Side-chain changes in a minibinder against a cyanobacterial nucleotidyl transferase domain protein

The target was a polymerase nucleotidyl transferase domain-containing protein from Cyanobacteriota, and the binder was a helical protein of 71 residues.

Target sequence: MLRWPSSESVLEAAGRWAERQAAAHPELEAVGVFGSYGRGDAGVGSDLDLLLVLRQCELPIWERLRPWDTADLPLATDLLVYSRREWESLPQWNPKLAATLARDLRWLIAPSPPAATLNQ

Starting binder: SEEEKARMEAFLKEKLERLEAIVASDLSKEEKFAAIDRFEALLNRLRGFVSKSRGHQVAPFLEMYRAQVRQ

Computed backbone of the complex, before any changes:
């Protein structure tokens, strides 16, 4: 790596960050990468875009970023922080963003299936 | 300045709280949509005073409010 981290190293760092967050924050259900790193077309100057899905969230929208410290990540990082209910209903209330995520999203930690579908 | 950014973020936070109350109120759908549009314009105008992450977190939720008004 000469001047800008490789996409592989960024995604590895994001995965480790996600695992640390899941260990520290039991409400964290899933972490995905989207944007250019999710698509695989990131270049010099790209931000890291992450989606966090929480089992439930009582924080106001304005306050949701506060618990999540991204300082250890190698790039400027933008977070979207949704409850599972908001994530699941996204196609109904923000179809444009839902289409973008359907194209770009790559799970670092995949969401849990519903309890009724778990292996017996 | 950092002080100016903090004041503008506090101003926007207050306006978002006010928007949330308007959406939950008995006002007409037209009034609620207008309030959402006004907040979106304000957020865009004050873009340089808020963090990029804050704008990216808040802006998509305006569509959730629109969907709630639409029902």
């Amino acid at each position: 790596m000469l001047r800008w981290p490789s996409s592989e190293s960024v995604l590895e760092a994001a995965g480790r960050w996600a695992e640390r967050q899941a260990a520290a924050h039991p409400e964290l259900e899933a972490v995905g990468v989207f944007g250019s790193y999710g698509r695989g077309d990131a270049g010099v100057g790209s931000d890291l875009d992450l989606l966090l899905v929480l089992r439930q969230c009582e924080l106001p929208i304005w306050e949701r970023l506060r618990p999540w410290d991204t300082a250890d990540l190698p790039l400027a990082t933008d977070l979207l922080v949704y409850s599972r209910r908001e994530w699941e209903s996204l196609p109904q209330w923000n179809p444009k963003l839902a289409a973008t995520l359907a194209r770009d999203l790559r799970w670092l930690i995949a969401p849990s299936p519903p309890a009724a579908t778990l292996n017996q | 300045s950092e002080e100016e950014k903090a004041r503008m973020e506090a101003f926007l936070k207050e306006k978002l709280e006010r928007l949330e109350a308007i959406v939950a109120s008995d006002l007409s759908k037209e009034e609620k949509f207008a309030a959402i549009d006004r907040f979106e314009a304000l957020l865009n105008r004050l873009r340089g005073f808020v963090s990029k992450s804050r704008g990216h977190q808040v802006a998509p939720f305006l569509e959730m409010y629109r969907a709630q008004v639409r029902q």

The site on the target spanned a helix bearing Ile61, Trp62 and Leu65, a strand from Thr77 to Tyr82, and a patch around Trp93 and Asn94. The binder faced it with its first and third helices. All structures and binding effects described here came from computation, not experiment. Each variant was compared with the parent sequence, meaning the best design up to that point.

The first variant combined R54I and M64A in the third helix. Arg54 had rested against target Trp62 and hydrogen-bonded to its backbone, while Met64 touched target Trp93. The pair scored above the start and became the parent sequence. Ile54 traded the hydrogen bond for nonpolar contact with target Leu65, and Ala64 still reached Trp93. This comparison could not separate the two effects.

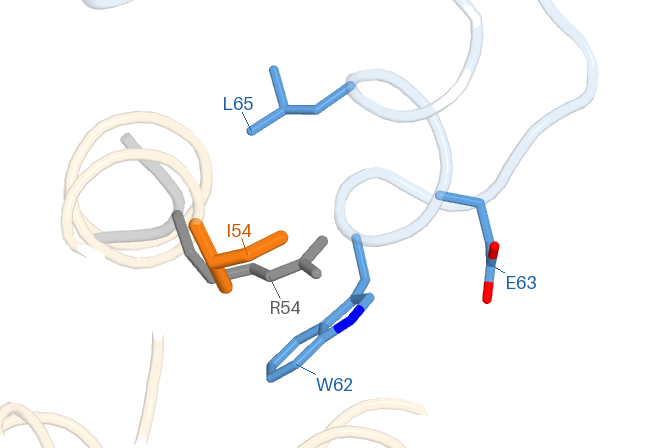
R54I beside target Trp62, Glu63 and Leu65, with the old side chain gray, the new one orange and target residues blue. Only one of the repeated predictions is pictured each time, with dashes for its possible hydrogen bonds; the text goes by what most predictions agree on, which may be fewer bonds.

A41E altered a second-helix position with no lasting target contact, and I54F replaced the isoleucine lying against target Trp62 and Leu65. This variant was a far poorer predicted binder. Neither new residue held a contact, and the first helix lost its salt bridge to target Glu63. The rigid ring may have fitted badly and shifted the binder.

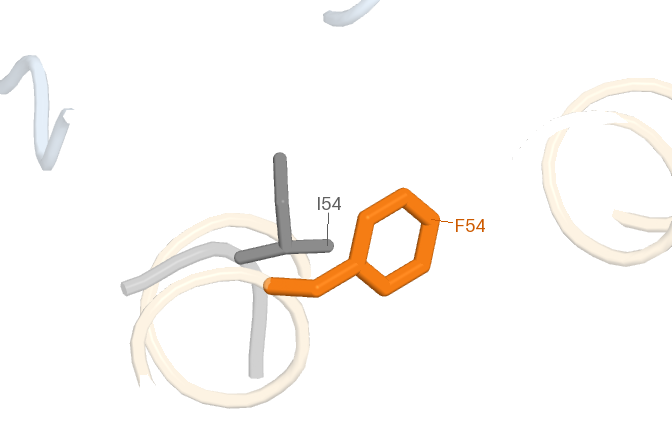
I54F, with the old binder laid onto the new pose.

I54V shortened the same isoleucine, while P60L replaced a third-helix proline whose backbone hydrogen-bonded to target Asn94. Together they were predicted to be strongly deleterious. The complex could not be modelled reliably, so no contacts showed which change was responsible.

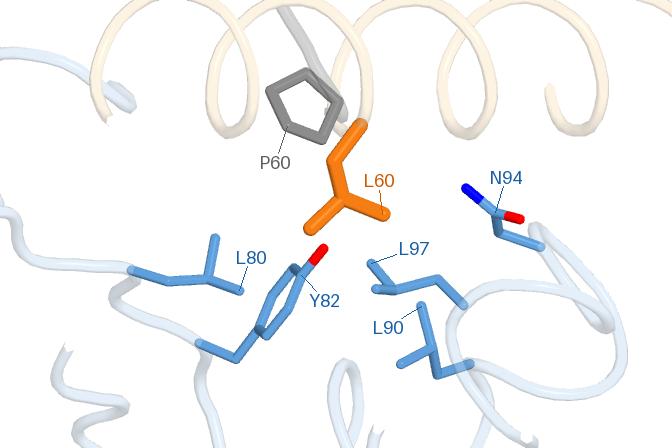
P60L among target Leu80, Tyr82, Asn94 and Leu97.

Near the binder's C-terminus, A67I enlarged an alanine that sat against target Trp93. This single change was expected to reduce affinity greatly. No dependable binding arrangement emerged, but a bulky, beta-branched residue plausibly crowded the tryptophan or suited the helix less well.

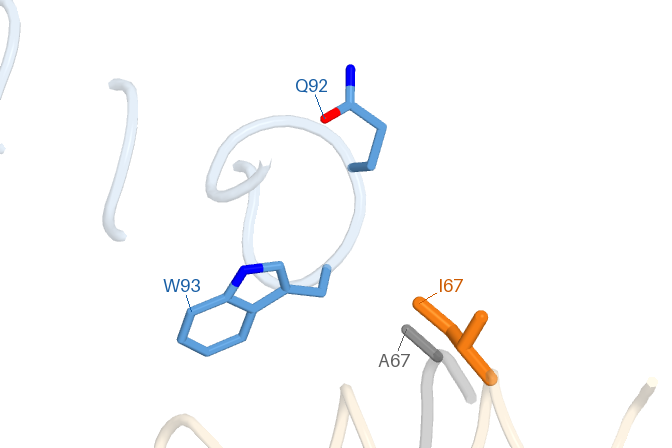
A67I next to target Gln92 and Trp93.

K52R and S53Y changed the start of the third helix. Lys52 had formed salt bridges with target Asp47 and Asp78, and Ser53 only grazed target Leu65, Thr77 and Asp78. The variant scored far below the parent sequence, and its placement was uncertain. Since arginine preserved the charge, the bulk of tyrosine was the likelier cause, though it was not isolated.

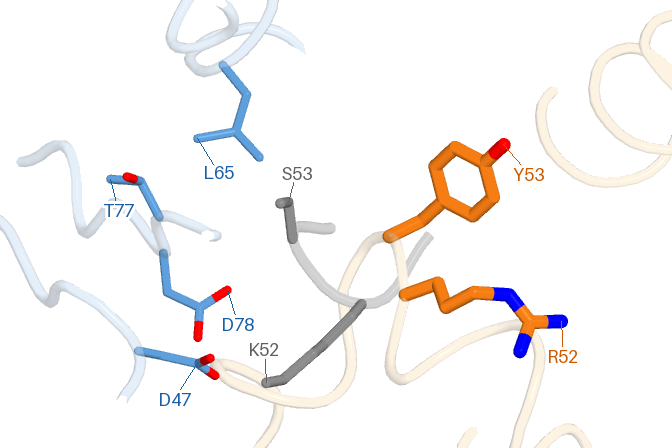
K52R and S53Y near target Asp47, Leu65, Thr77 and Asp78, with the variant laid onto the earlier pose.

In the first helix, E9D shortened a glutamate that leaned on target Trp62. The change was predicted to be deleterious. Asp9 made no steady contact, and binder Ile54 lost touch with target Leu65. With the charge unchanged, the shorter reach probably mattered.

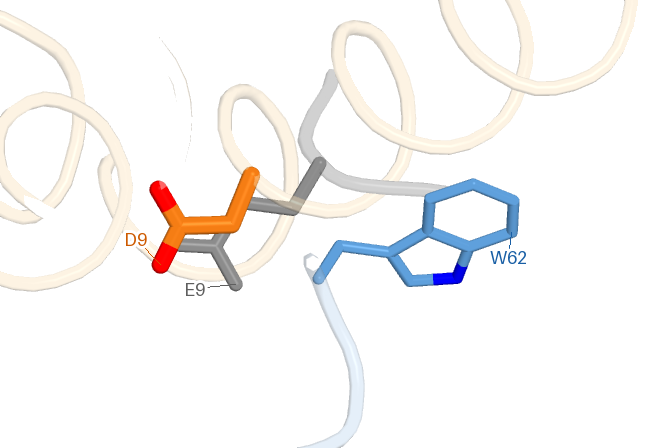
E9D beside target Trp62.

L12V trimmed another first-helix neighbor of target Trp62, and F61Y added a hydroxyl to a third-helix ring nestled among target Ile61, Tyr82, Glu86 and Trp93. A much poorer predicted binder resulted. Both residues kept their partners, although binder Gln57 lost a hydrogen bond to the backbone of target Ile61. The contacts hardly explained so large a drop.

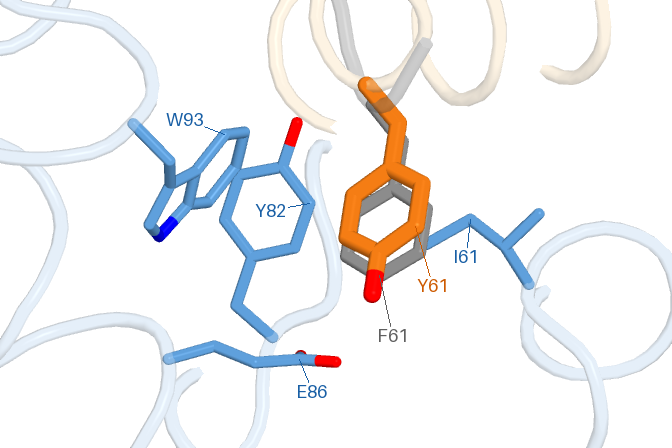
F61Y among target Ile61, Tyr82, Glu86 and Trp93.

L16F and P60S replaced a first-helix leucine touching target Trp62 and the proline bonded through its backbone to target Asn94. The combination was expected to enhance affinity and was carried forward as the parent sequence. Phe16 spanned target Ile61 and Trp62, while Ser60 kept the backbone bond and added a hydrogen bond to target Tyr82. Elsewhere, binder Val50 met Trp62, binder Glu9 left it, and binder Ser53 bonded to the backbone of target Leu79. Wider nonpolar coverage, the new polar bonds or both could have helped.

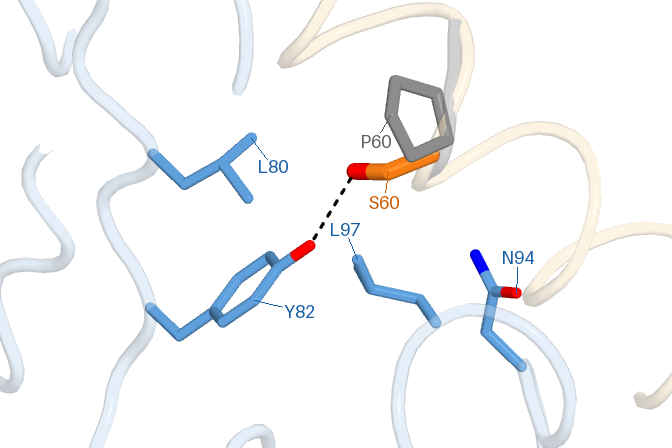
P60S with target Leu80, Tyr82, Asn94 and Leu97.

S60N then replaced that serine, and E63I replaced a binder glutamate lying against target Asn94. This pair scored far below the parent sequence. Asn60 hydrogen-bonded to target Tyr82 and Asn94 and touched Trp93, but Ile63 made only glancing contact and binder Phe61 parted from Trp93. The bonds at position 60 apparently could not offset disturbed packing nearby.

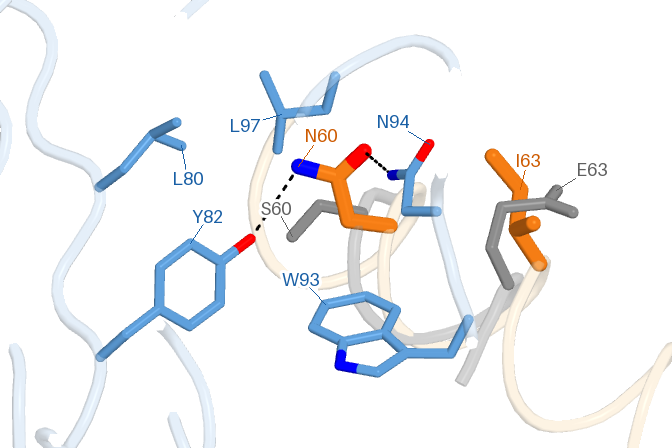
S60N and E63I near target Tyr82, Trp93 and Asn94.

E20Y changed a first-helix residue that merely brushed target Ile61, and Q57F replaced a third-helix glutamine hydrogen-bonded to the backbone of target Val81. The variant was a poorer predicted binder. Tyr20 found no stable partner, whereas Phe57 touched target Ile61, Arg64, Leu65 and Leu80 through Tyr82. Broad contact may have been an inadequate substitute for satisfying a polar backbone group.

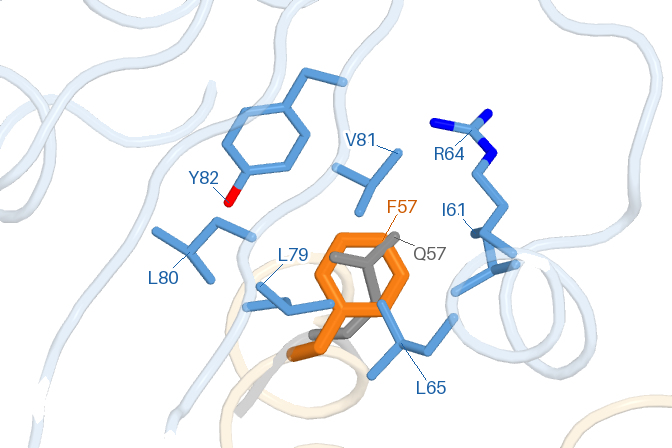
Q57F among target Ile61, Arg64, Leu65 and Leu79 through Tyr82.

F61M exchanged the ring among target Ile61, Tyr82, Glu86 and Trp93 for a flexible chain, and A67P replaced the alanine against Trp93. Affinity was expected to fall sharply. No trustworthy model of the complex was obtained. Proline could have distorted the helix, and losing the ring could have added to the cost.

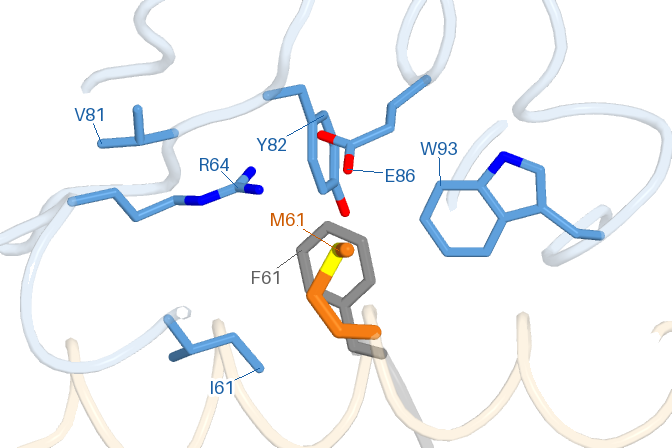
F61M with target Ile61, Tyr82, Glu86 and Trp93.

S53Y and S60W put aromatic residues in place of serines that hydrogen-bonded to the target, Ser53 to Leu79 and Ser60 to Tyr82 and Asn94. The changes were predicted to be highly deleterious. The binder could not be placed with confidence, perhaps because one or both positions lacked room for a ring.

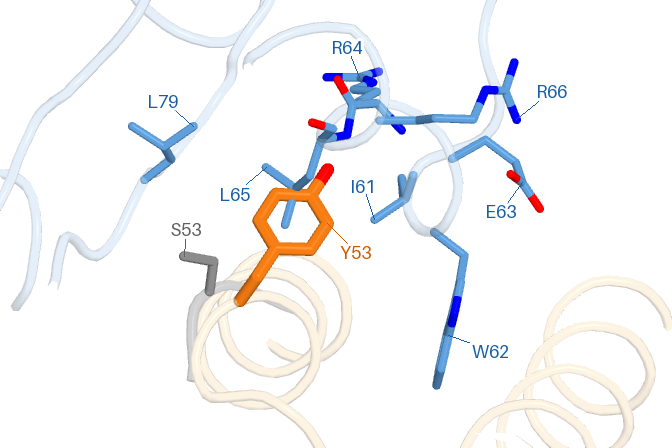
S53Y near target Ile61 through Arg66 and Leu79, with the variant laid onto the earlier pose.

H56N replaced a third-helix histidine resting on target Phe34 and Leu80, and F61M again removed the ring beside target Ile61, Tyr82, Glu86 and Trp93. The result scored far below the parent sequence. Asn56 only skimmed Leu80, and Met61 retained just Ile61. Both sites seemed to favor flat rings, although their separate contributions remained unknown.

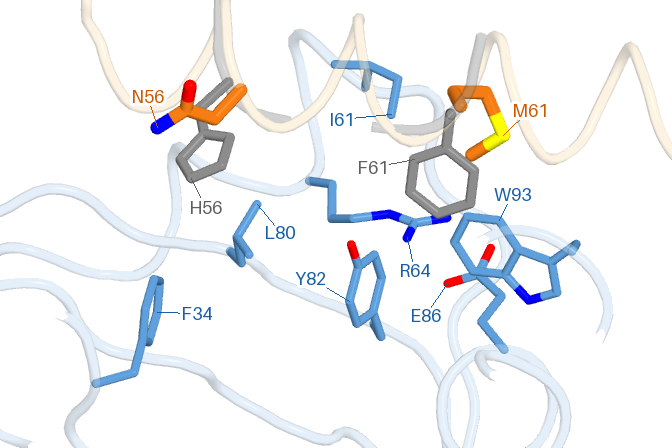
H56N and F61M with target Phe34, Ile61, Leu80, Tyr82 and Trp93.

S53K alone replaced the serine bonded to the backbone of target Leu79. It gave a far poorer predicted binder. Lys53 touched target Leu65, Asp78 and Leu79 and bonded to the Thr77 backbone, while binder Lys52 lost its packing against Asp78. Taken with both tyrosine variants, this suggested that position 53 needed a small residue, even when a longer one reached more of the target.

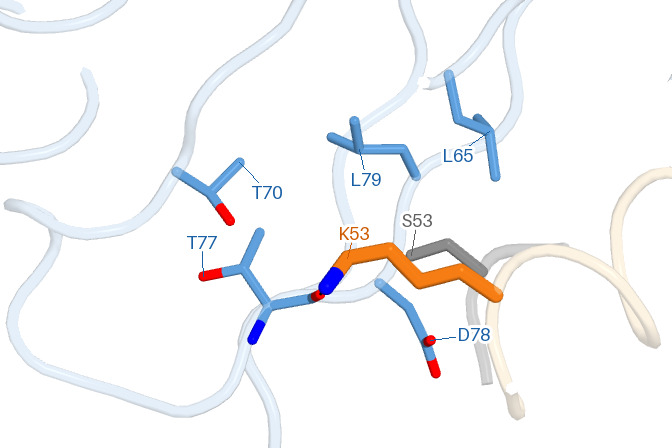
S53K beside target Leu65, Thr77, Asp78 and Leu79.

F16Y added a hydroxyl to the ring covering target Ile61 and Trp62, and V50I enlarged a loop valine that also touched Trp62. These changes were expected to reduce affinity. Tyr16 kept the same partners, but Ile50 lost steady contact, and the salt bridge from binder Lys13 to target Glu63 disappeared. Either change might have unsettled the fit around Trp62.

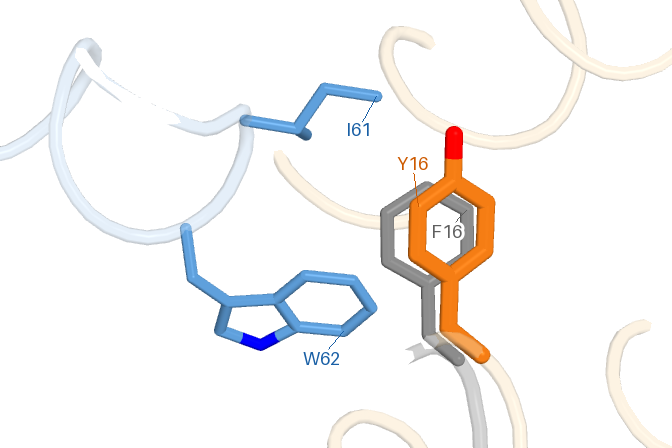
F16Y against target Ile61 and Trp62.

I54R restored arginine where isoleucine lay against target Trp62 and Leu65. The change was predicted to be beneficial and was kept. Arg54 gave up Leu65 but stayed against Trp62 and regained the hydrogen bond to its backbone. Arginine probably suited this spot by offering both a nonpolar stem and a hydrogen-bonding tip. In hindsight, M64A may have driven the first variant's gain, though the surrounding sequence had since changed.

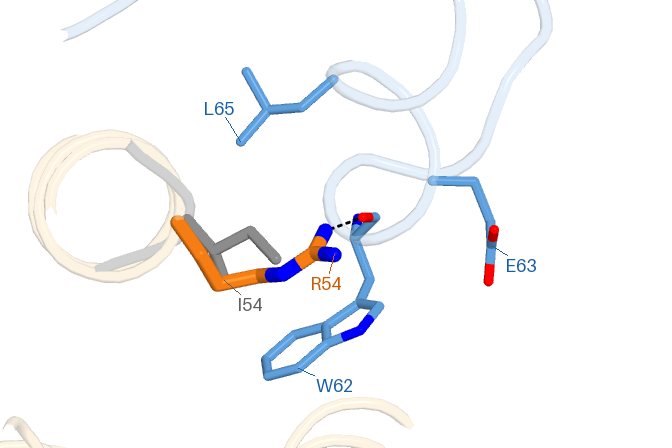
I54R beside target Trp62, Glu63 and Leu65.

That variant was the best overall. It differed from the start by L16F, P60S and M64A, scored far above it, and had a confidently predicted interface.

Final binder: SEEEKARMEAFLKEKFERLEAIVASDLSKEEKFAAIDRFEALLNRLRGFVSKSRGHQVASFLEAYRAQVRQ

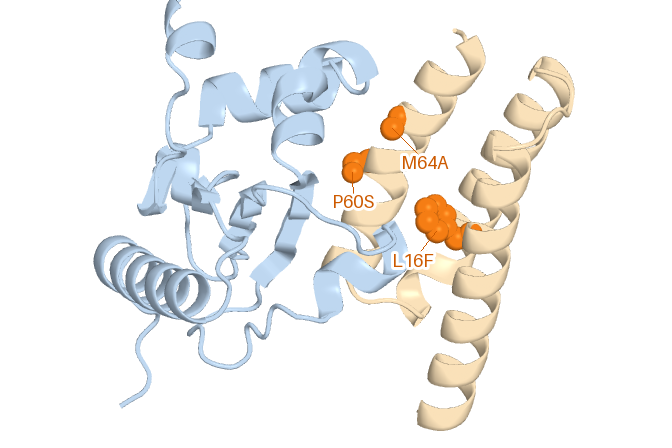
The whole final complex, with the target pale blue, the binder pale orange and side chains that differ from the start as orange spheres.

Overall, the predictions favored a binder that surrounded target Trp62 with Leu12, Lys13, Phe16, Val50, Arg54 and Val58, with Arg54 also bonding to its backbone and Lys13 pairing with target Glu63. Along the target strand they favored hydrogen-bonding side chains: small serines at binder positions 53 and 60, histidine at 56 and glutamine at 57, with Lys52 nearby pairing with target Asp47. Against target Trp93 they favored phenylalanine at binder position 61 and compact alanines at 64 and 67.

The clearest things to avoid, judging by single changes, were lysine at binder position 53, isoleucine at 67 and, less severely, aspartate at 9. Paired changes also argued against aromatic residues at 53, 54 or 57, larger residues at 60, and replacing Phe61. For predicted affinity at this site, a close fit and satisfied backbone hydrogen bonds appeared to matter more than added bulk.